The binder, a nanobody, covers a patch of an Arm DNA-binding domain-containing protein from Pseudomonadota where a strand, a helix and nearby loops meet. The patch mixes arginines with hydrophobic side chains. Every structure and binding effect described here comes from computation, not experiment.

Target sequence: MQCARPHRKNRRISISDAQGLYLLVKPNGTKLWRLKYRFGGKETALSFGAYPEVSLINARRARESAREELRNGQDPSLTRQQKRAEAVRTSI

Starting nanobody: EVQLVESGGGLVQTGDSLRLSCAASGSISSSSTMAWFRQAPGKQRELVARVGSRGSPEYADFAKVRFTISRDTAKQTVYLQMSSLRPEDTAVYYCAVLDDFDLYWGQGTQVTVSS

A model of the two together, with the target as the first chain:
Amino acid sequence: MQCARPHRKNRRISISDAQGLYLLVKPNGTKLWRLKYRFGGKETALSFGAYPEVSLINARRARESAREELRNGQDPSLTRQQKRAEAVRTSI
Amino acid sequence: EVQLVESGGGLVQTGDSLRLSCAASGSISSSSTMAWFRQAPGKQRELVARVGSRGSPEYADFAKVRFTISRDTAKQTVYLQMSSLRPEDTAVYYCAVLDDFDLYWGQGTQVTVSS
């Protein structure tokens, strides 16, 4: 099992899981799940939400979903931006 | 770091066959997926077929009967055999490699099918 504990250095801290998934620890202690990925020629990162509200198991499931979108040639960031925009529209 | 070189495109007539090739330079993992996509003028890029290092290839519905994807893992090369070509198959065909979470694209090769 890959280590998910915070790195003890100052400022922003990252903990790597496998296959591009990591936990970004902010100075205020907030912990965010991130996935590093490449789409075309650009390297970028996708957020899955905060730990512990999003568990390691659920962050890994989100990673698998993003991998499937990549296999279909789709940018996972765009897919999630569209879902968030639709959710805001319908909730108002 | 990974570069993809497609070849085999060209101008052909309806009913012809054509074989596309794509070689990956640089190291890709044994768990990578290699794929062909296509983009016709005015349309979105769409999956044609994909294949991992193991398991059966997967095809889009339009490709299941007429197209065959294959992979030579040792040469890091993927092929697309296209048979019974139609004018609607006219597109730029792109090779793609998904290595873990890194999606790489080739520059594309034009396939034009005249009636």

Numbering runs sequentially along each chain, without an antibody scheme. Each round changes the baseline, meaning the best binder so far.

## Round 1

Q: Binder Phe101, in CDR3, packs against target Gln19, Leu35, Tyr37, Arg63, Arg67 and Leu70. Does leucine in place of Phe101 hurt binding?

A: No, it is predicted to help greatly, and the variant becomes the baseline. Leucine gives up Gln19 and Arg63 but keeps the other packing and a backbone hydrogen bond to target Arg38. It suits this largely hydrophobic pocket, though the contacts do not explain the gain.

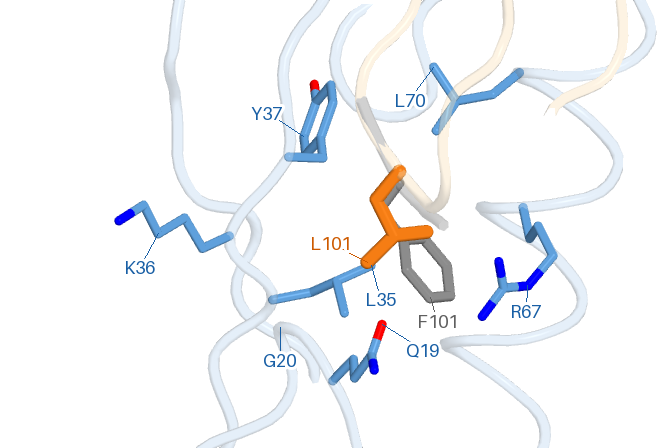
Leucine (orange) in place of Phe101 (gray), with target residues in blue, including Leu35, Tyr37 and Leu70. Throughout, dashed lines are the polar contacts of just the one model drawn; some don't hold up in repeat predictions, and the text doesn't count them.

## Round 2

Q: Binder Asp102, in CDR3, forms a salt bridge with target Arg38 and hydrogen-bonds to its backbone. Does valine in place of Asp102 enhance binding?

A: No, predicted binding falls sharply, and the variant cannot be placed reliably on the target. Valine's side chain offers neither charge nor hydrogen bonds, which probably leaves Arg38 without a partner.

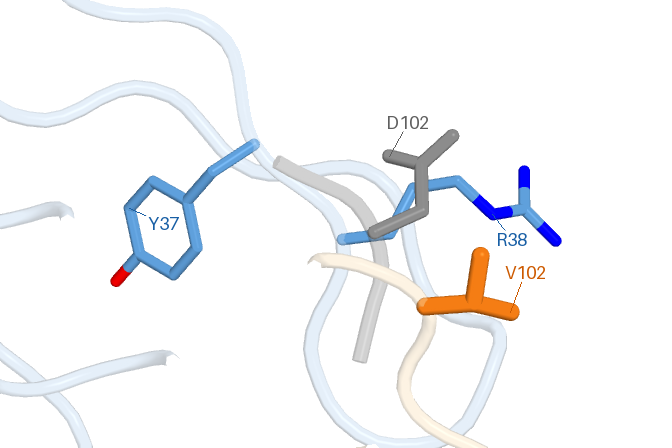
Valine in place of Asp102, beside target Tyr37 and Arg38.

## Round 3

Q: Binder Leu103, in CDR3, rests on target Phe39, Leu70 and Gly73, and its backbone bonds to Arg38 and Gly40. Would valine in place of Leu103 improve our hit?

A: No, it is a predicted setback. Valine keeps the backbone bonds but loses Gly73, while binder Arg50, Glu58 and Leu98 lose contacts with the target helix. The shorter side chain may seat the binder less well.

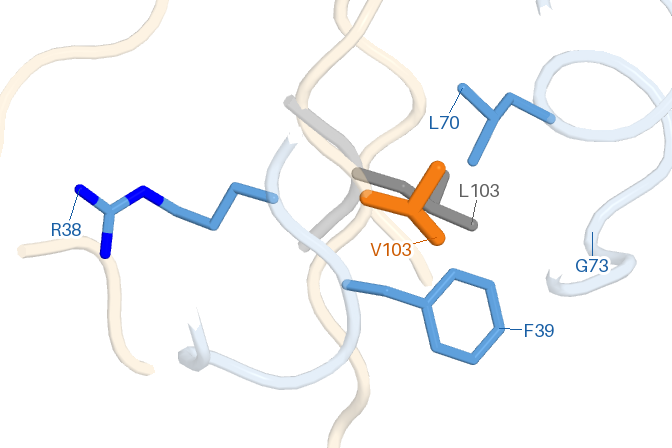
Valine in place of Leu103, near target Phe39, Leu70 and Gly73.

## Round 4

Q: In CDR3, Asp100 touches target Gln19 and pairs with Arg67, while Leu101 fills its pocket. True or false: with histidine in place of both Asp100 and Leu101, the binder binds less well.

A: True, it is predicted to bind far less well, with no dependable pose. The pair removes a negative charge and makes the pocket residue more polar, but their effects cannot be separated.

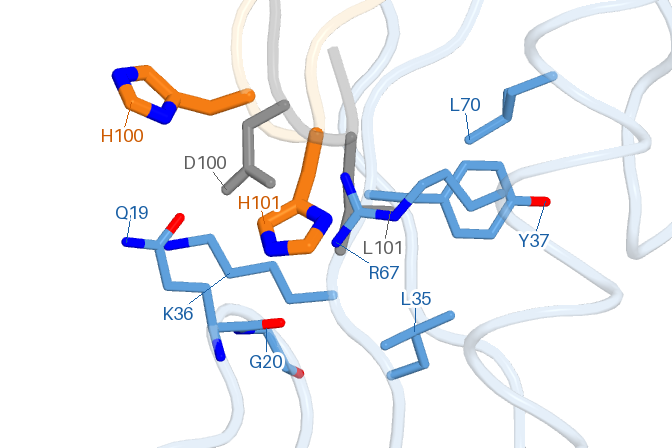
Histidine in place of Asp100 and Leu101, overlaid on the baseline pose near target Gln19, Tyr37 and Arg67.

## Round 5

Q: Binder Asp100 still touches target Gln19 and forms a salt bridge with Arg67. Is asparagine in place of Asp100 an upgrade?

A: No, the prediction is more of a sidegrade, so the baseline stays. Asparagine hydrogen-bonds to Arg67, and binder Tyr104 loses touch with target Arg38. The charge at position 100 appears dispensable.

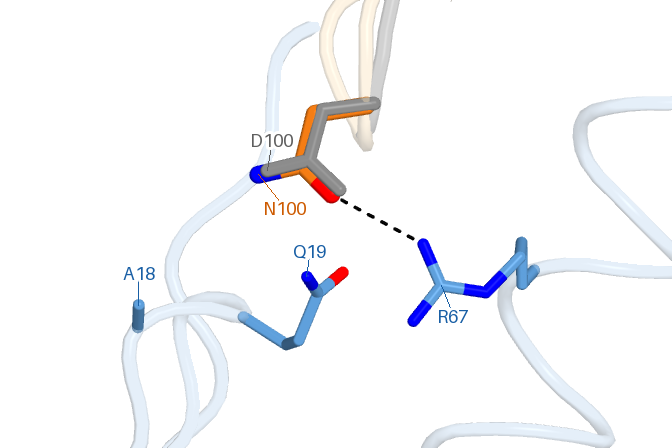
Asparagine in place of Asp100, beside target Gln19 and Arg67.

## Round 6

Q: Binder Thr33, in CDR1, only grazes target Arg71. Does glutamate in place of Thr33 hurt binding?

A: No, it helps in the model, and Glu33 joins Leu101 in the baseline. The longer, negative side chain forms a salt bridge with Arg71, which likely outweighs the lost contact between binder Tyr104 and target Arg38.

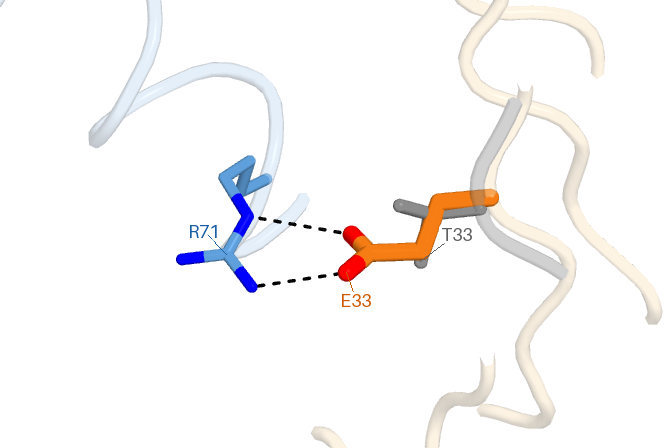
Glutamate in place of Thr33, beside target Arg71.

## Round 7

Q: In CDR3, Leu98 lies against target Arg67, Leu70 and Arg71, and Leu101 contacts the pocket around Leu35 and Tyr37. Does the variant with tryptophan in place of Leu98 and aspartate in place of Leu101 enhance binding?

A: No, computed binding drops steeply and the pose becomes uncertain. Tryptophan may crowd the helix, and aspartate would bring charge into a hydrophobic pocket. Either or both could be responsible.

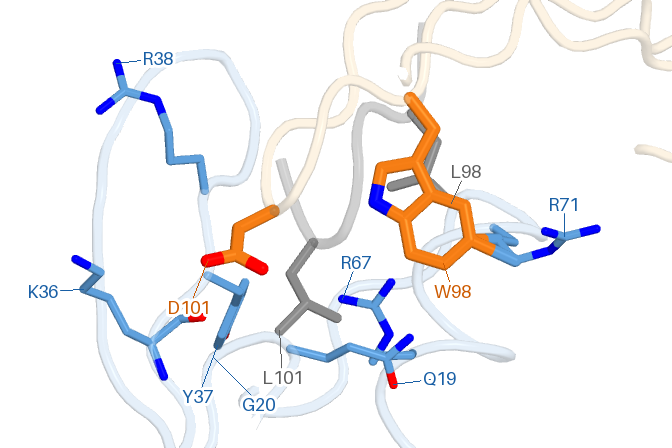
Tryptophan in place of Leu98 and aspartate in place of Leu101, near target Tyr37, Arg67 and Arg71.

## Round 8

Q: Binder Leu101 packs on target Leu35, Tyr37 and Leu70, among others, and Asp102 pairs with Arg38. Would glutamine in place of both Leu101 and Asp102 improve our hit?

A: No, a major setback is predicted, without a trustworthy pose. Losing hydrophobic packing and a salt bridge together is a plausible cause, though this round cannot divide the blame.

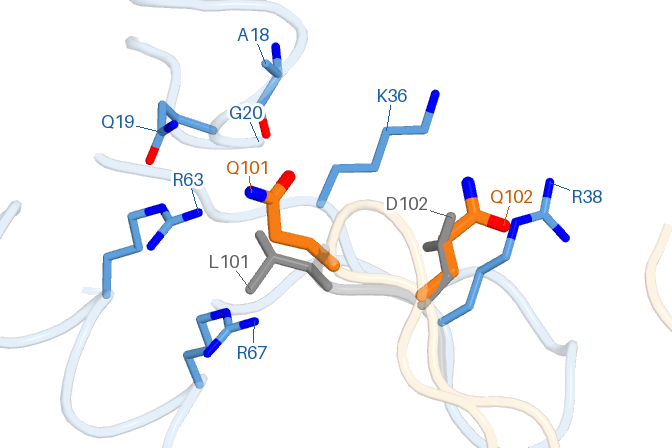
Glutamine in place of Leu101 and Asp102, overlaid on the baseline pose near target Gln19, Arg38 and Arg67.

## Round 9

Q: Binder Leu103 packs on target Phe39 and Leu70, with backbone bonds to Arg38, Gly40 and Gly41. True or false: with glutamate in place of Leu103, the binder no longer matches the baseline.

A: True, modelled binding is much weaker, and no convincing complex emerges. Burying a carboxylate against Phe39 and Leu70 is probably costly, even on a surface rich in arginine.

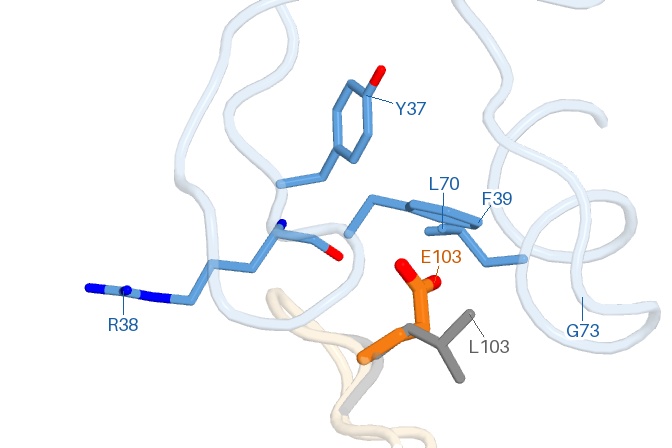
Glutamate in place of Leu103, overlaid on the baseline pose near target Phe39 and Leu70.

## Round 10

Q: Binder Leu101 touches target Leu35, Tyr37, Arg63, Arg67 and Leu70. Is glutamine in place of Leu101, on its own, an upgrade?

A: No, it is a predicted downgrade. Glutamine keeps Tyr37, reaches Gln19 and hydrogen-bonds to the backbone of target Lys36, but loses the other packing. The new bond apparently cannot replace hydrophobic contact. The steeper fall in round 8 suggests that changing Asp102 added its own cost.

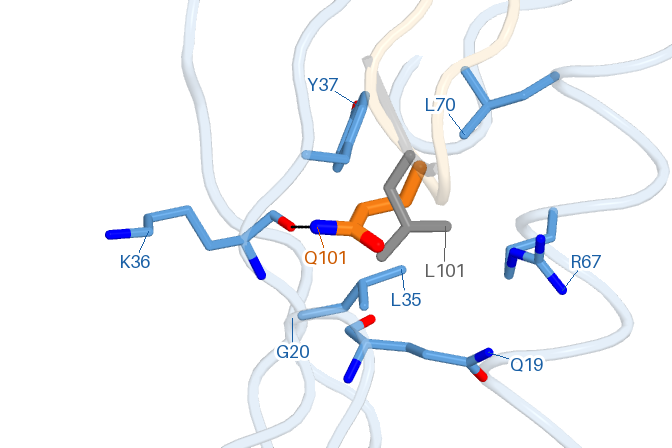
Glutamine in place of Leu101, near target Gln19, Lys36 and Tyr37.

## Round 11

Q: Binder Asp100 now pairs with target Arg63 and makes a backbone hydrogen bond to Arg67, while Leu103 rests on Phe39 and Leu70. Do asparagine in place of Asp100 and arginine in place of Leu103 hurt binding?

A: Yes, badly, according to the prediction. Asn100 only brushes target Gln19 and Arg67. Arg103 keeps the packing and bonds to the backbone of Leu70 and Arg71, but binder Asp102 loses its hydrogen bond to Arg38. Asparagine was neutral on an earlier baseline, so suspicion falls on arginine, though it is not isolated here.

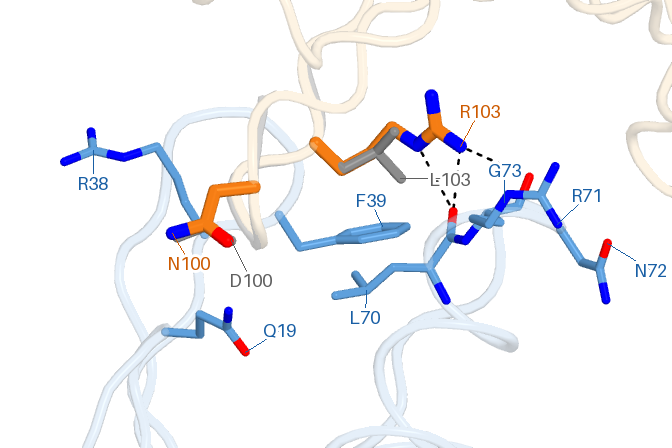
Asparagine in place of Asp100 and arginine in place of Leu103, near target Gln19, Phe39, Leu70 and Arg71.

## Round 12

Q: Binder Leu103 contacts both target Phe39 and Leu70. Does isoleucine in place of Leu103 enhance binding?

A: No, it greatly reduces predicted binding. Isoleucine keeps Phe39, but both it and binder Leu98 lose Leu70, and a new salt bridge from Asp100 to target Arg67 does not compensate. Like valine, isoleucine branches next to the backbone, a shape that may fit poorly here.

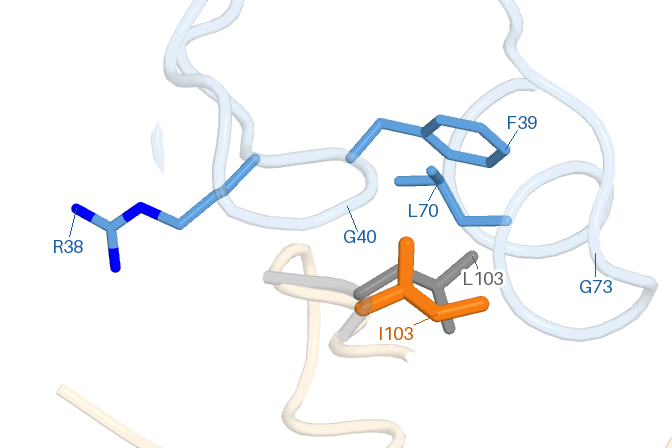
Isoleucine in place of Leu103, near target Phe39 and Leu70.

## Round 13

Q: Binder Arg50, in CDR2, packs against target Arg71 despite their like charges, and hydrogen-bonds to its backbone and to Asn72. Would aspartate in place of Arg50 improve our hit?

A: No, the model shows a large setback and no reliable pose. Arginine's reach and hydrogen bonds probably matter more than the repulsion, and short aspartate cannot reproduce them.

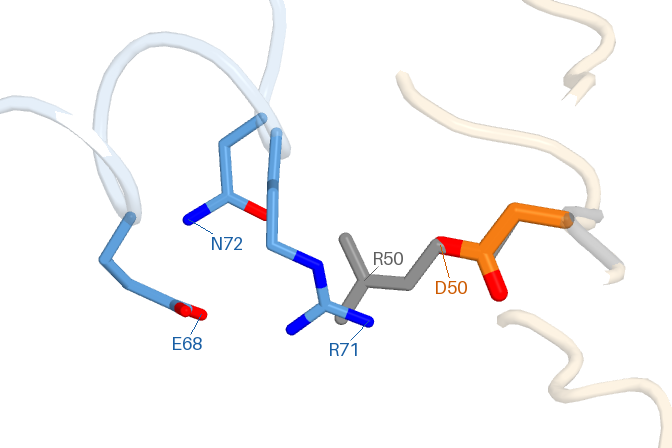
Aspartate in place of Arg50, overlaid on the baseline pose near target Glu68, Arg71 and Asn72.

## Round 14

Q: Binder Asp100 engages target Arg63 and Arg67, and Leu101 occupies the neighbouring pocket. True or false: with glycine in place of Asp100 and phenylalanine in place of Leu101, the binder binds less well.

A: False; it is predicted to bind better, and both changes enter the baseline. Gly100 hardly meets Arg67, while Phe101 keeps leucine's contacts and adds target Gln19. Since leucine beat phenylalanine in round 1, context seems to matter. Flexible glycine may let the ring settle, but neither change can be credited alone.

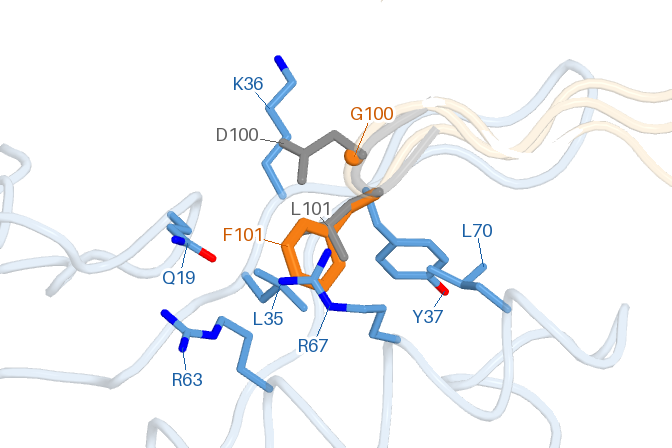
Glycine in place of Asp100 and phenylalanine in place of Leu101, near target Gln19, Tyr37, Arg63 and Arg67.

## Round 15

Q: Binder Tyr104, in CDR3, leans on target Arg38. Is phenylalanine in place of Tyr104 an upgrade?

A: No, it is a computed sidegrade, and tyrosine stays. The ring still meets Arg38, so the hydroxyl seems unimportant. Binder Arg50 gains a salt bridge with target Glu68, without evident benefit.

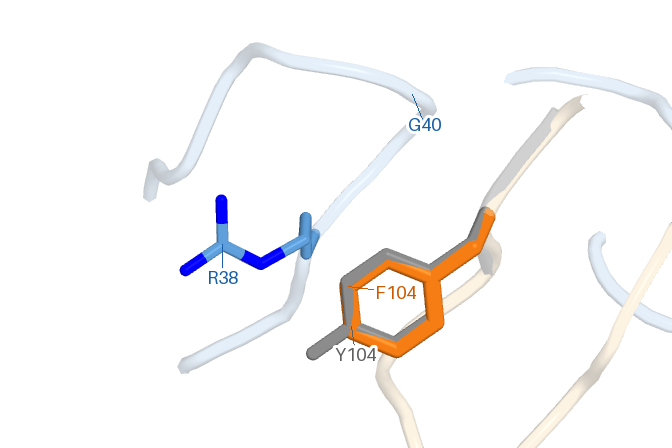
Phenylalanine in place of Tyr104, near target Arg38 and Gly40.

## Round 16

Q: Binder Leu98 packs on target Leu70 and Arg71. Does asparagine in place of Leu98 hurt binding?

A: Yes, it is predicted to hurt severely, leaving the pose in doubt. A small polar amide is probably a poor cover for Leu70 and the hydrocarbon stem of Arg71.

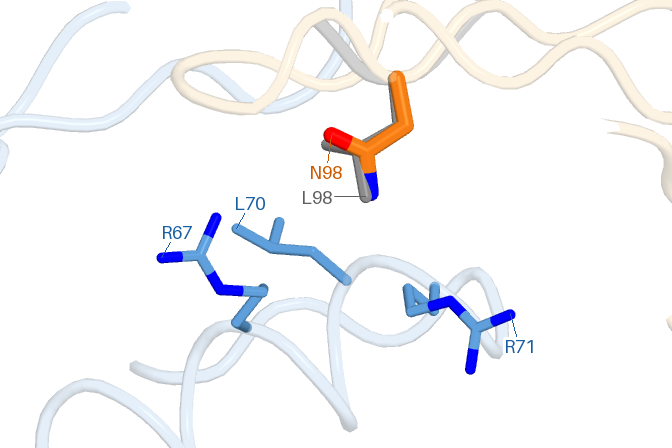
Asparagine in place of Leu98, overlaid on the baseline pose near target Leu70 and Arg71.

## Round 17

Q: Binder Asp102 touches target Arg38, and Leu103 rests on Phe39 and Leu70. Does the variant with proline in place of Asp102 and isoleucine in place of Leu103 enhance binding?

A: No, expected binding is far weaker, with no settled pose. Isoleucine alone was costly in round 12. Proline might also distort the backbone that pairs with the target strand, but its share is unknown.

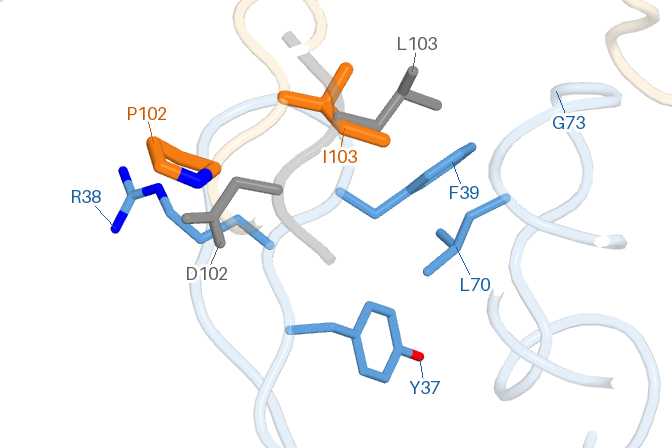
Proline in place of Asp102 and isoleucine in place of Leu103, near target Arg38, Phe39 and Leu70.

## Round 18

Q: Binder Leu103 sits against target Phe39 and Leu70, its backbone bonded to Arg38 and Gly40. Would tyrosine in place of Leu103 improve our hit?

A: No, it is a modelled setback. Tyrosine keeps those contacts and adds target Gly73, while binder framework residue Trp105 trades Gly73 for Gly40. The larger ring may be crowding its neighbour.

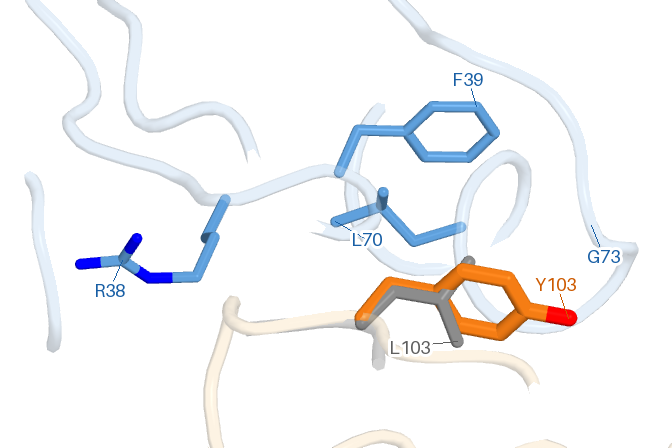
Tyrosine in place of Leu103, near target Phe39, Leu70 and Gly73.

## Round 19

Q: Binder Leu103 still packs on target Phe39 and Leu70. True or false: with arginine in place of Leu103 as the only change, the binder falls short of the baseline.

A: True, predicted binding is much poorer, and the variant finds no credible pose. This supports the suspicion from round 11: the hydrophobic spot seems to accept positive charge no better than negative.

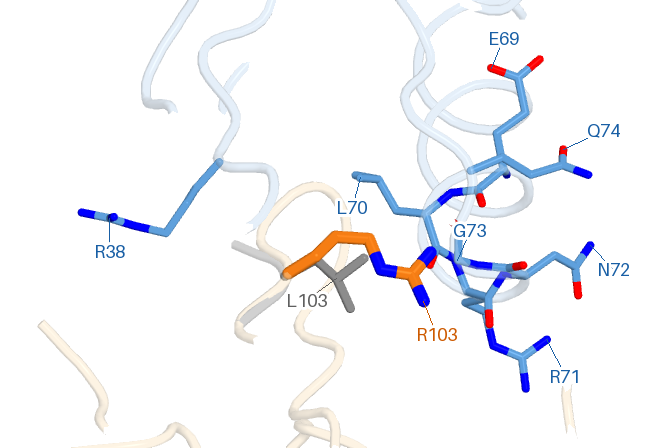
Arginine in place of Leu103, overlaid on the baseline pose near target Arg38, Leu70 and Arg71.

## The resulting design

The best design comes from round 14. It carries glutamate in place of Thr33 and glycine in place of Asp100, with position 101 back at phenylalanine. It is predicted to bind far better than the start, with a confidently modelled interface.

Final sequence: EVQLVESGGGLVQTGDSLRLSCAASGSISSSSEMAWFRQAPGKQRELVARVGSRGSPEYADFAKVRFTISRDTAKQTVYLQMSSLRPEDTAVYYCAVLDGFDLYWGQGTQVTVSS

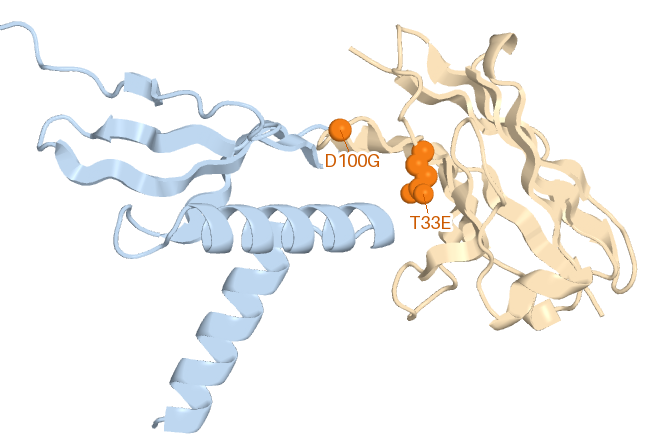
The final complex, with the target pale blue, the binder pale orange and side chains that differ from the start as orange spheres.

The predictions favor a CDR3 whose backbone, at positions 101 and 103, hydrogen-bonds to target Arg38 and Gly40 while its hydrophobic side chains gather around target Leu70. Binder position 101 suits leucine or phenylalanine, depending on context, in the pocket by target Leu35 and Tyr37. Leucine is favored at 98 and beats every alternative tried at 103.

Among the binder's polar residues, the predictions favor Glu33, which joins Glu58 in pairing with target Arg71, along with Arg50 for its hydrogen bonds and Asp102 beside target Arg38. Position 100 needs no charge, and either tyrosine or phenylalanine serves at 104.

They argue against polar or charged side chains at binder positions 98, 101 and 103, and against extra bulk or branching near the backbone at 103. Despite the target's many arginines, added negative charge is favored only where it reaches one without displacing hydrophobic packing or existing hydrogen bonds.